# Reshaping a minibinder for a *Dehalococcoides mccartyi* domain

The target is a dinitrogenase iron-molybdenum cofactor biosynthesis domain-containing protein from *Dehalococcoides mccartyi*.

Target sequence: MSEAAVRDKVAVASYEGVLVNQHLGMAEQLFIYQRTDSGYVFAETRPTPEKGGGEERWKKLAEIIGDCQALLVNGIGETPNGILSDYGLAIYEVEGLVEYALEAIWQGKALRMPRRVARGCRRAMSGEGGMGCG

Starting minibinder: NEDPELEYAEAFAQFLERAARRVREMKNLEELRQEKKQLKFVYRSVNDRLRELDRRPDRKRDRDLRRRYKRLRRFIKRIYRQLKRKLREAERAQ

Computed backbone of the complex, before any changes:
Amino acid sequence: MSEAAVRDKVAVASYEGVLVNQHLGMAEQLFIYQRTDSGYVFAETRPTPEKGGGEERWKKLAEIIGDCQALLVNGIGETPNGILSDYGLAIYEVEGLVEYALEAIWQGKALRMPRRVARGCRRAMSGEGGMGCG
Amino acid sequence: NEDPELEYAEAFAQFLERAARRVREMKNLEELRQEKKQLKFVYRSVNDRLRELDRRPDRKRDRDLRRRYKRLRRFIKRIYRQLKRKLREAERAQ
Repeated sequence: MSEAAVRDKVAVASYEGVLVNQHLGMAEQLFIYQRTDSGYVFAETRPTPEKGGGEERWKKLAEIIGDCQALLVNGIGETPNGILSDYGLAIYEVEGLVEYALEAIWQGKALRMPRRVARGCRRAMSGEGGMGCG
Repeated sequence: NEDPELEYAEAFAQFLERAARRVREMKNLEELRQEKKQLKFVYRSVNDRLRELDRRPDRKRDRDLRRRYKRLRRFIKRIYRQLKRKLREAERAQ
């Protein structure tokens, strides 16, 4: 019937693409990985919207990464978490090697870090930690 | 227990070891191009770390960490040269 938007990418907040090591609010770009038959591969970086602007910043970001199924961050505020999750993005608050997180997502395995919310994301994970606002 | 700065350098080493294996096995031209692009970000980060370490007031304290990052930089250069060679060979075979 109506095709859902293709979400064949994962966005990652990282300084260099090796570690998930940036808080979303501080990231000036996101590393974008493209799903393939053998895993996720690096594709490009995309600039994030300029700081400020409140909720409009996060709505713009949701559009910029509308082709992503997931967003990996080292930290995220309550406001962007809510807005981006409502847009259907699975948000993973994790640390460590980007490759390990991408491999887990590719294989459909659980990532350790909890997801707090997201009506459009159906991974039932209990959480610890949590969060500040963005 | 662990030293976070050493753990960071070790993560880079693990990434590069896997990158070297990927490049050795890669034959697809576009995959080689994307791997090359990704390594440029990693190279920049290693150089930024070395510059940051050079600005610290007690250089002796960080001598081992600087050596590790210099080794990583050499490793990246080796992988990058291999990528460039494989890209040229793949393009000529076209």

Every structure and ranking below was computed, not measured in a laboratory, so "better" and "worse" describe predictions.

## 1. R22K

R22 sat on the binder's helix 1, where it formed a salt bridge with the target's E99. The mutation to lysine kept the positive charge but changed the side chain carrying it.

The candidate ranked about level with the starting design, which remained the working design. K22 made no lasting contact with the target, and the pose shifted. Elsewhere, the binder's Q38 gained a side-chain hydrogen bond to the backbone of the target's G17, which may have offset the lost salt bridge.

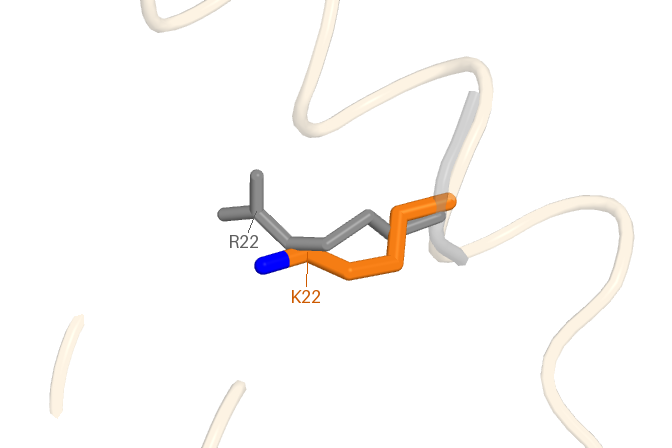
R22K with the old binder laid onto the new pose, the old side chain in gray, the new one in orange and the target in blue, with no target residue close enough to be drawn. Throughout, dashed lines are the polar contacts of just the one model drawn; the text counts only contacts that most of the models share.

## 2. N1S, Y8E and F41H

Three mutations came together. N1, in the loop before helix 1, touched nothing on the target. Y8, on helix 1, hydrogen-bonded to the target's E16 and N21 and lay against its L19. F41, on helix 2, packed against the target's F31, F42 and T45.

This candidate was predicted to bind better and became the working design. E8 kept only the L19 contact, while H41 met the target's E16 and F31. Several other contacts disappeared as the pose shifted, so the contact list doesn't explain the gain, and no single mutation can be credited.

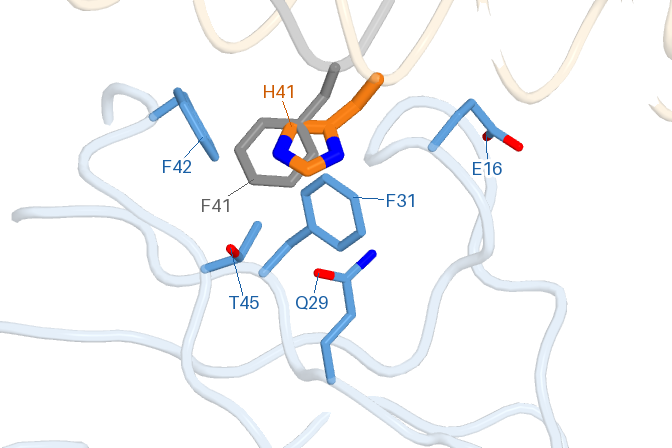
F41H, drawn with the target's E16, Q29, F31, F42 and T45.

## 3. F12I

F12, on helix 1, packed against the target's E16, V18 and L19. Isoleucine is also greasy, but it is smaller and lacks the aromatic ring.

Alone, this mutation was predicted to diminish binding, and the working design stood. The binder settled into a different pose in which I12 kept only L19. The lost ring may have left too little surface to hold the earlier arrangement.

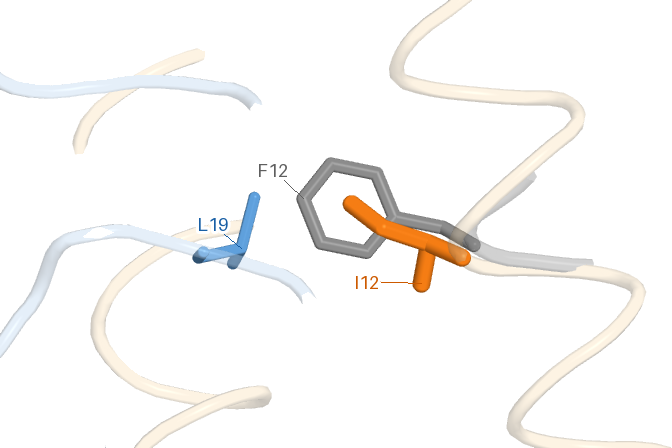
F12I with the old binder laid onto the new pose, drawn with the target's L19.

## 4. E7L, E8R and Q38A

E7, on helix 1, came only marginally close to the target's R116. Its neighbor E8 packed on L19, and Q38, on helix 2, packed on the target's F42.

The candidate ranked far lower and was dropped. The model could no longer place the binder with confidence, so its new contacts can't be interpreted. One possible factor is charge: E7L and E8R removed two negative charges and added a positive one near the target's R115 and R116.

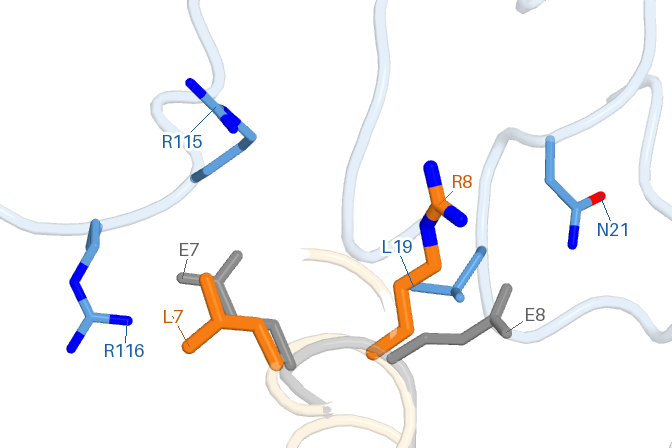
E7L and E8R, with the variant laid onto the earlier design's pose, near the target's L19, N21, R115 and R116.

## 5. E2R, E8L and R18F

E2 lay in the leading loop without a target contact, E8 packed on the target's L19, and R18, on helix 1, formed a salt bridge with E99.

The modelled interaction got weaker, so the working design was unchanged. L8 still met L19, and F18 packed on the target's E99 and Y100. A phenylalanine can touch E99 but can't answer its negative charge, a plausible cost even though R22 regained its own salt bridge there.

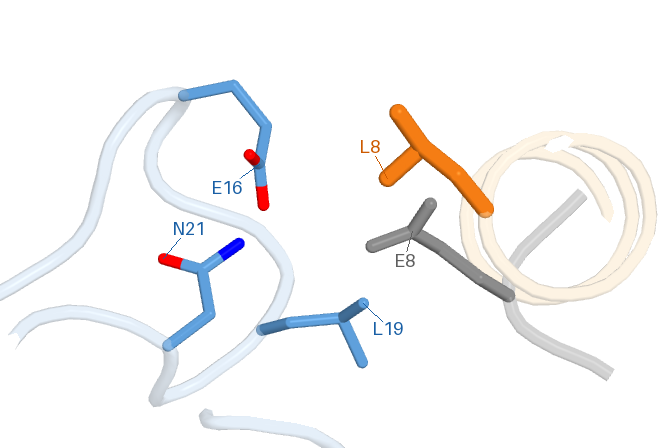
E8L, drawn with the target's E16, L19 and N21.

## 6. S45A

S45, on helix 2, hydrogen-bonded to the target's E16 and packed against it. Alanine is similarly small but has no hydroxyl group.

This lone mutation was predicted to boost binding and was carried forward. A45 touched both Y15 and E16 on the target, and the binder's A11 regained contact with L19. A small, nonpolar side chain may suit the tyrosine's ring better than the serine did, enough to outweigh the lost hydrogen bond.

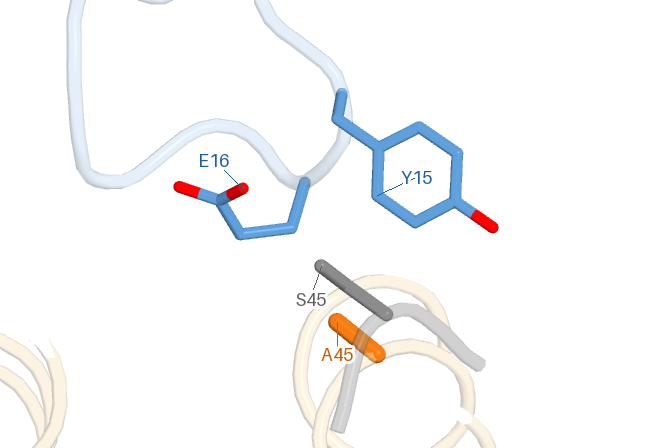
S45A, drawn with the target's Y15 and E16.

## 7. H41N

H41, on helix 2, now packed against the target's E16, F31 and T45. Asparagine is polar too, but smaller and not aromatic.

The predicted interaction weakened sharply, and the working design kept its histidine. N41 made only faint contact with the target's E16, F31 and F42. Losing the ring's flat surface beside two phenylalanines is the likely reason.

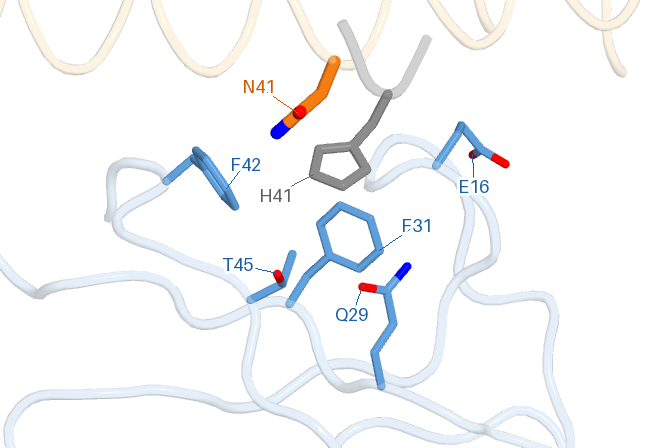
H41N, drawn with the target's E16, Q29, F31, F42 and T45.

## 8. E8L, F12M and Q34Y

On helix 1, E8 packed on the target's L19 and F12 on its E16 and V18. On helix 2, Q34 packed on A43.

This candidate fell far below the working design, which was retained. The binder took up a different pose: L8 now met the target's F31 and F42, M12 kept only E16, and Y34 reached R119. The added greasy and aromatic surface may have favored this other arrangement, though the three effects can't be separated.

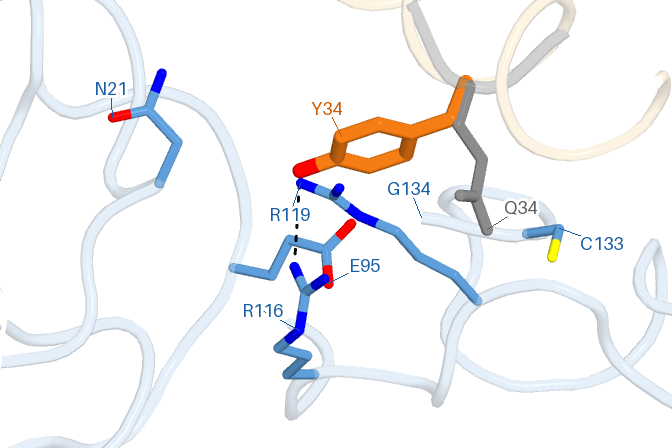
Q34Y with the old binder laid onto the new pose, near the target's N21, E95, R116, R119, C133 and G134.

## 9. F12I and Q38F

F12I returned, this time paired with a change on helix 2. F12 touched the target's E16 and V18, and Q38 packed on F42.

The pair ranked higher and became the working design. I12 now met E16, V18 and L19, while F38 packed on the target's G17 and F42. An aromatic ring next to F42 is a reasonable source of the gain. F12I had scored worse alone in an earlier background, so its value seems to depend on its surroundings.

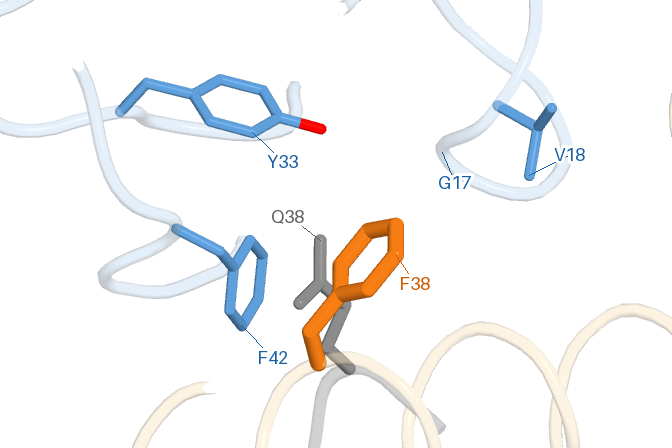
Q38F, drawn with the target's G17, V18, Y33 and F42.

## 10. I12A and F38L

Both recently changed positions were altered again. I12 packed on the target's E16, V18 and L19, and F38 on its G17 and F42. Both replacements were nonpolar but smaller.

The candidate was predicted to bind far worse and was set aside, with no reliable pose left to examine. Less greasy surface on both helices is a likely cause, but the share owed to each mutation is unknown.

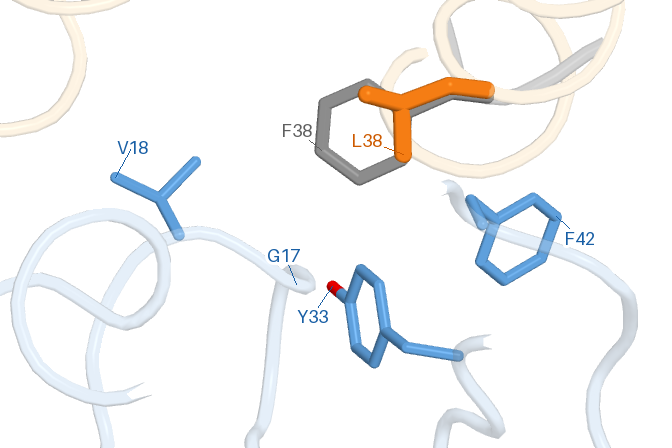
F38L, drawn with the target's G17, V18, Y33 and F42.

## 11. A11I, F15E and V42E

A11, on helix 1, packed on the target's L19. F15, one turn further along, packed on V18, L97 and E99. V42, on helix 2, came only marginally close to E16.

The ranking dropped steeply, and the working design stayed put. I11 scarcely met L19, E15 lost its contact with E99, and E42 packed on E16. Two new negative charges near the target's own glutamates probably repelled them.

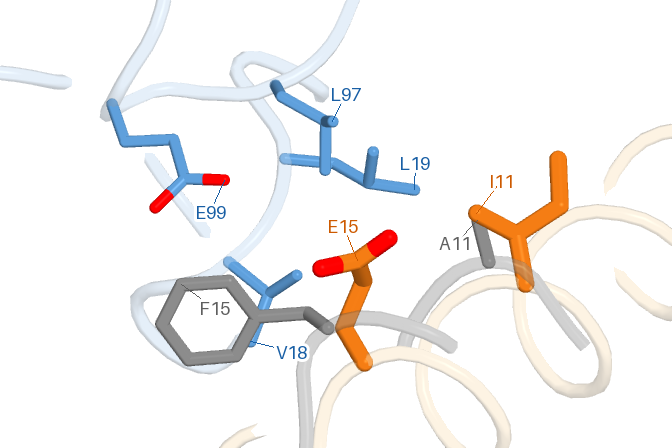
A11I and F15E, drawn with the target's V18, L19, L97 and E99.

## 12. E2D, P4L and D48R

E2, in the loop, and P4, at the start of helix 1, had no lasting target contacts. D48, on helix 2, only grazed the target's Y15.

Together these mutations made the modelled interaction stronger, and all three were carried forward. D2 and L4 still touched nothing, while R48 packed on Y15. The binder's E52 also gained a hydrogen bond and packing contact with Y15. Arginine's longer side chain offers more surface for that ring, which makes D48R the likeliest contributor, though it wasn't tested alone.

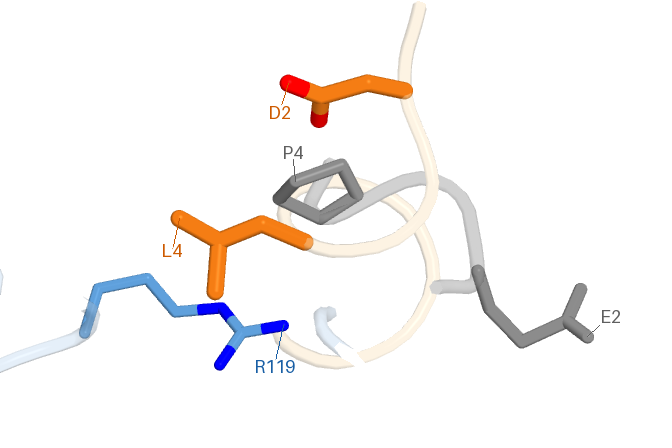
E2D and P4L, drawn with the target's R119.

## 13. F15Y, R18M and R49W

F15 packed on the target's V18, L97 and E99, and R18 formed a salt bridge with E99. On helix 2, R49 packed on Y15 and hydrogen-bonded to it through its own backbone.

This candidate ranked lower, leaving the working design in place. Y15 on the binder lost L97, M18 hardly met E99, and W49 moved to E16. Several contacts with the target's Y15 vanished too. Uncharged methionine can't replace arginine's salt bridge, one probable part of the loss.

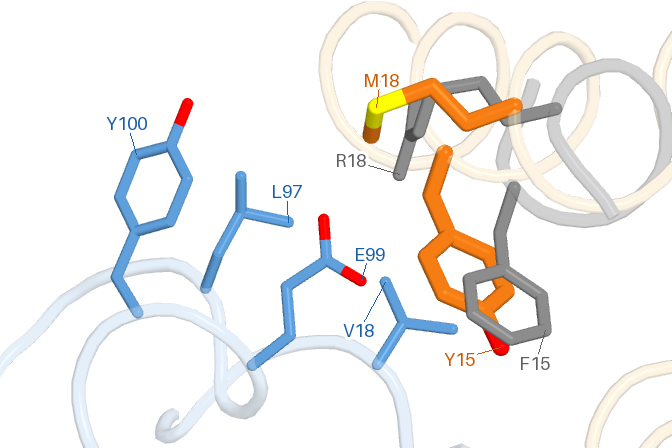
F15Y and R18M, drawn with the target's V18, L97, E99 and Y100.

## 14. K37V, R48W and R49L

All three sat on helix 2. K37 packed on the target's F42 and hydrogen-bonded through its side chain to the backbone of A43. R48 and R49 both packed on Y15, with R49's backbone adding a hydrogen bond.

The predicted binding collapsed, so none was kept. No trustworthy pose remained. The set removed three positive charges and K37's hydrogen-bonding group, but which loss mattered most can't be told.

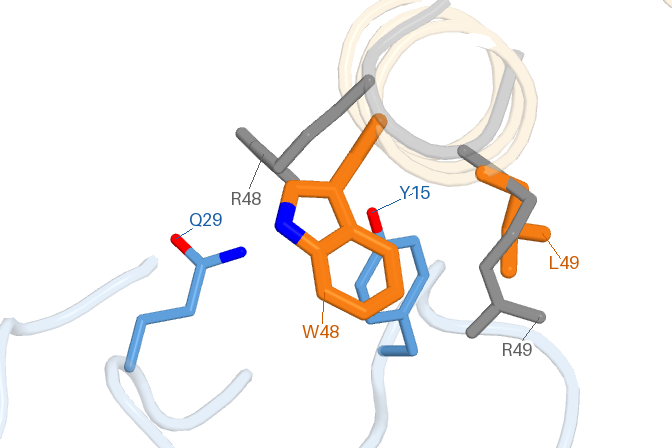
R48W and R49L, with the variant laid onto the earlier design's pose, near the target's Y15 and Q29.

## 15. F38V and E52N

F38 packed on the target's G17 and F42, while E52, further along helix 2, packed on Y15 and hydrogen-bonded to it.

The candidate was predicted to be much weaker, and the working design held. The binder again had no dependable placement. Valine lacks phenylalanine's ring and much of its bulk, which may have cost contact with F42; the part played by E52N is unclear.

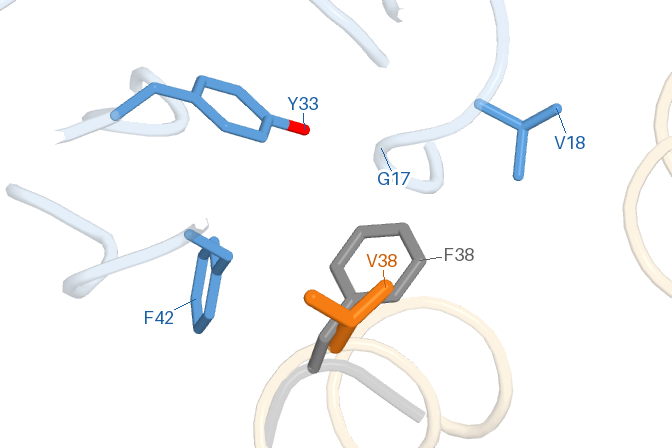
F38V, with the variant laid onto the earlier design's pose, near the target's G17, V18, Y33 and F42.

## 16. R18K, H41K and R48I

R18 formed its salt bridge with the target's E99, H41 packed on F31, F42 and T45, and R48 packed on Y15.

The ranking fell a long way, and the working design was left alone. With no confident placement, the new contacts are unknown. Replacing H41's ring with a flexible, charged lysine beside two phenylalanines is a likely problem, but the other two mutations may have contributed.

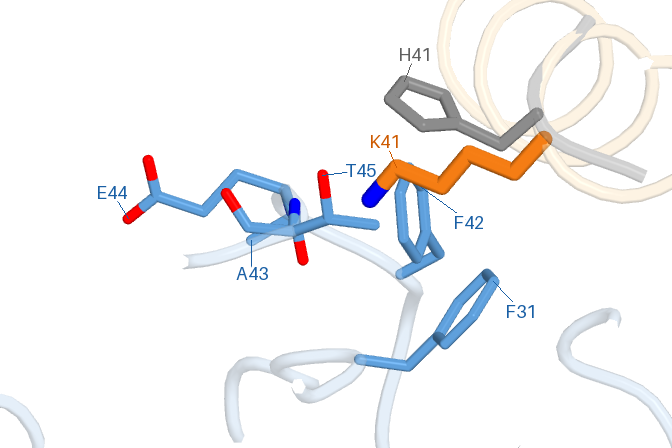
H41K, with the variant laid onto the earlier design's pose, near the target's F31, F42, A43, E44 and T45.

## 17. R48Q, R49Q and E52D

These helix 2 residues all met the target's Y15: R48 by packing, R49 by packing and a backbone hydrogen bond, and E52 by packing and a hydrogen bond.

The modelled interaction weakened, and the mutations were not adopted. Both hydrogen bonds survived, but Q48 only skimmed Y15, and Q49 and D52 no longer packed on it. All three new side chains are shorter, which probably left the tyrosine less well covered.

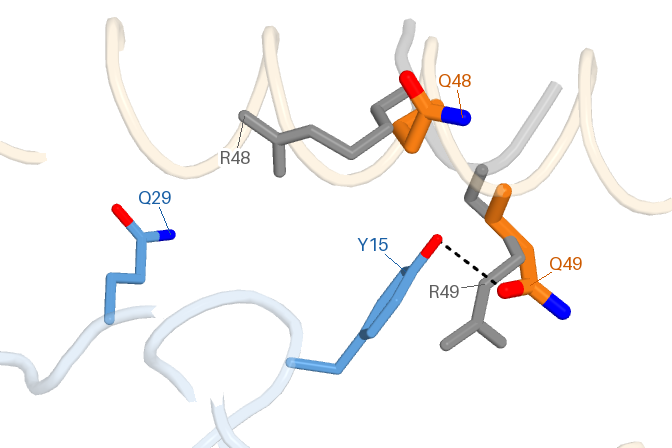
R48Q and R49Q, drawn with the target's Y15 and Q29.

## The best design

The candidate from trial 12 remained the best overall, and it ranked far better than the starting design.

Final minibinder: SDDLELEEAEAIAQFLERAARRVREMKNLEELRQEKKFLKHVYRAVNRRLRELDRRPDRKRDRDLRRRYKRLRRFIKRIYRQLKRKLREAERAQ

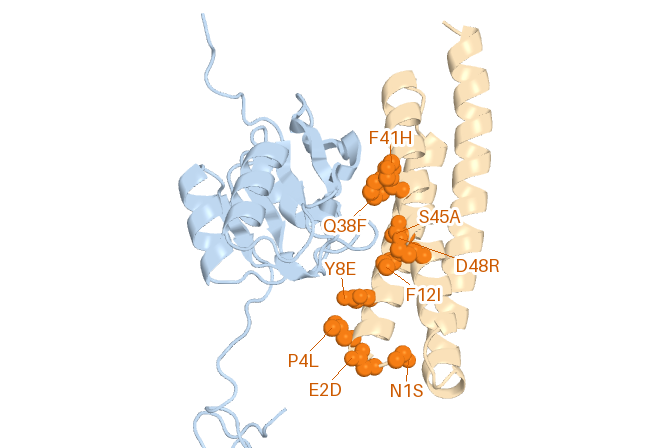
The whole final complex, with the target in pale blue, the binder in pale orange and the side chains that differ from the start shown as orange spheres.

## What this target wants from a binder

The predictions favor two helices with different jobs. On helix 1, A11, I12 and F15 supply nonpolar contact with the target's V18, L19 and L97. Position 12 depends on context: isoleucine ranked better only alongside Q38F. R18 and R22 face the target's E99, where positive charge makes sense. Every set that replaced R18 ranked lower, even one with lysine, whereas R22K alone, in the starting design, made little difference.

On helix 2, the predictions favor an aromatic ring at position 38 against the target's F42; leucine and valine there came in sets that fared far worse. Histidine suits position 41, and asparagine alone was much poorer. Position 45 favors small, nonpolar alanine. Around the target's Y15, the long side chains of R48, R49 and E52 look worth keeping together, though their separate contributions remain untested.

What to avoid is extra negative charge near the target's E16 and E99, smaller side chains at 38 and 41, and trading away the residues that cover Y15. E8 also seems worth keeping, since arginine and leucine there appeared only in sets that ranked lower, though other mutations may share the blame.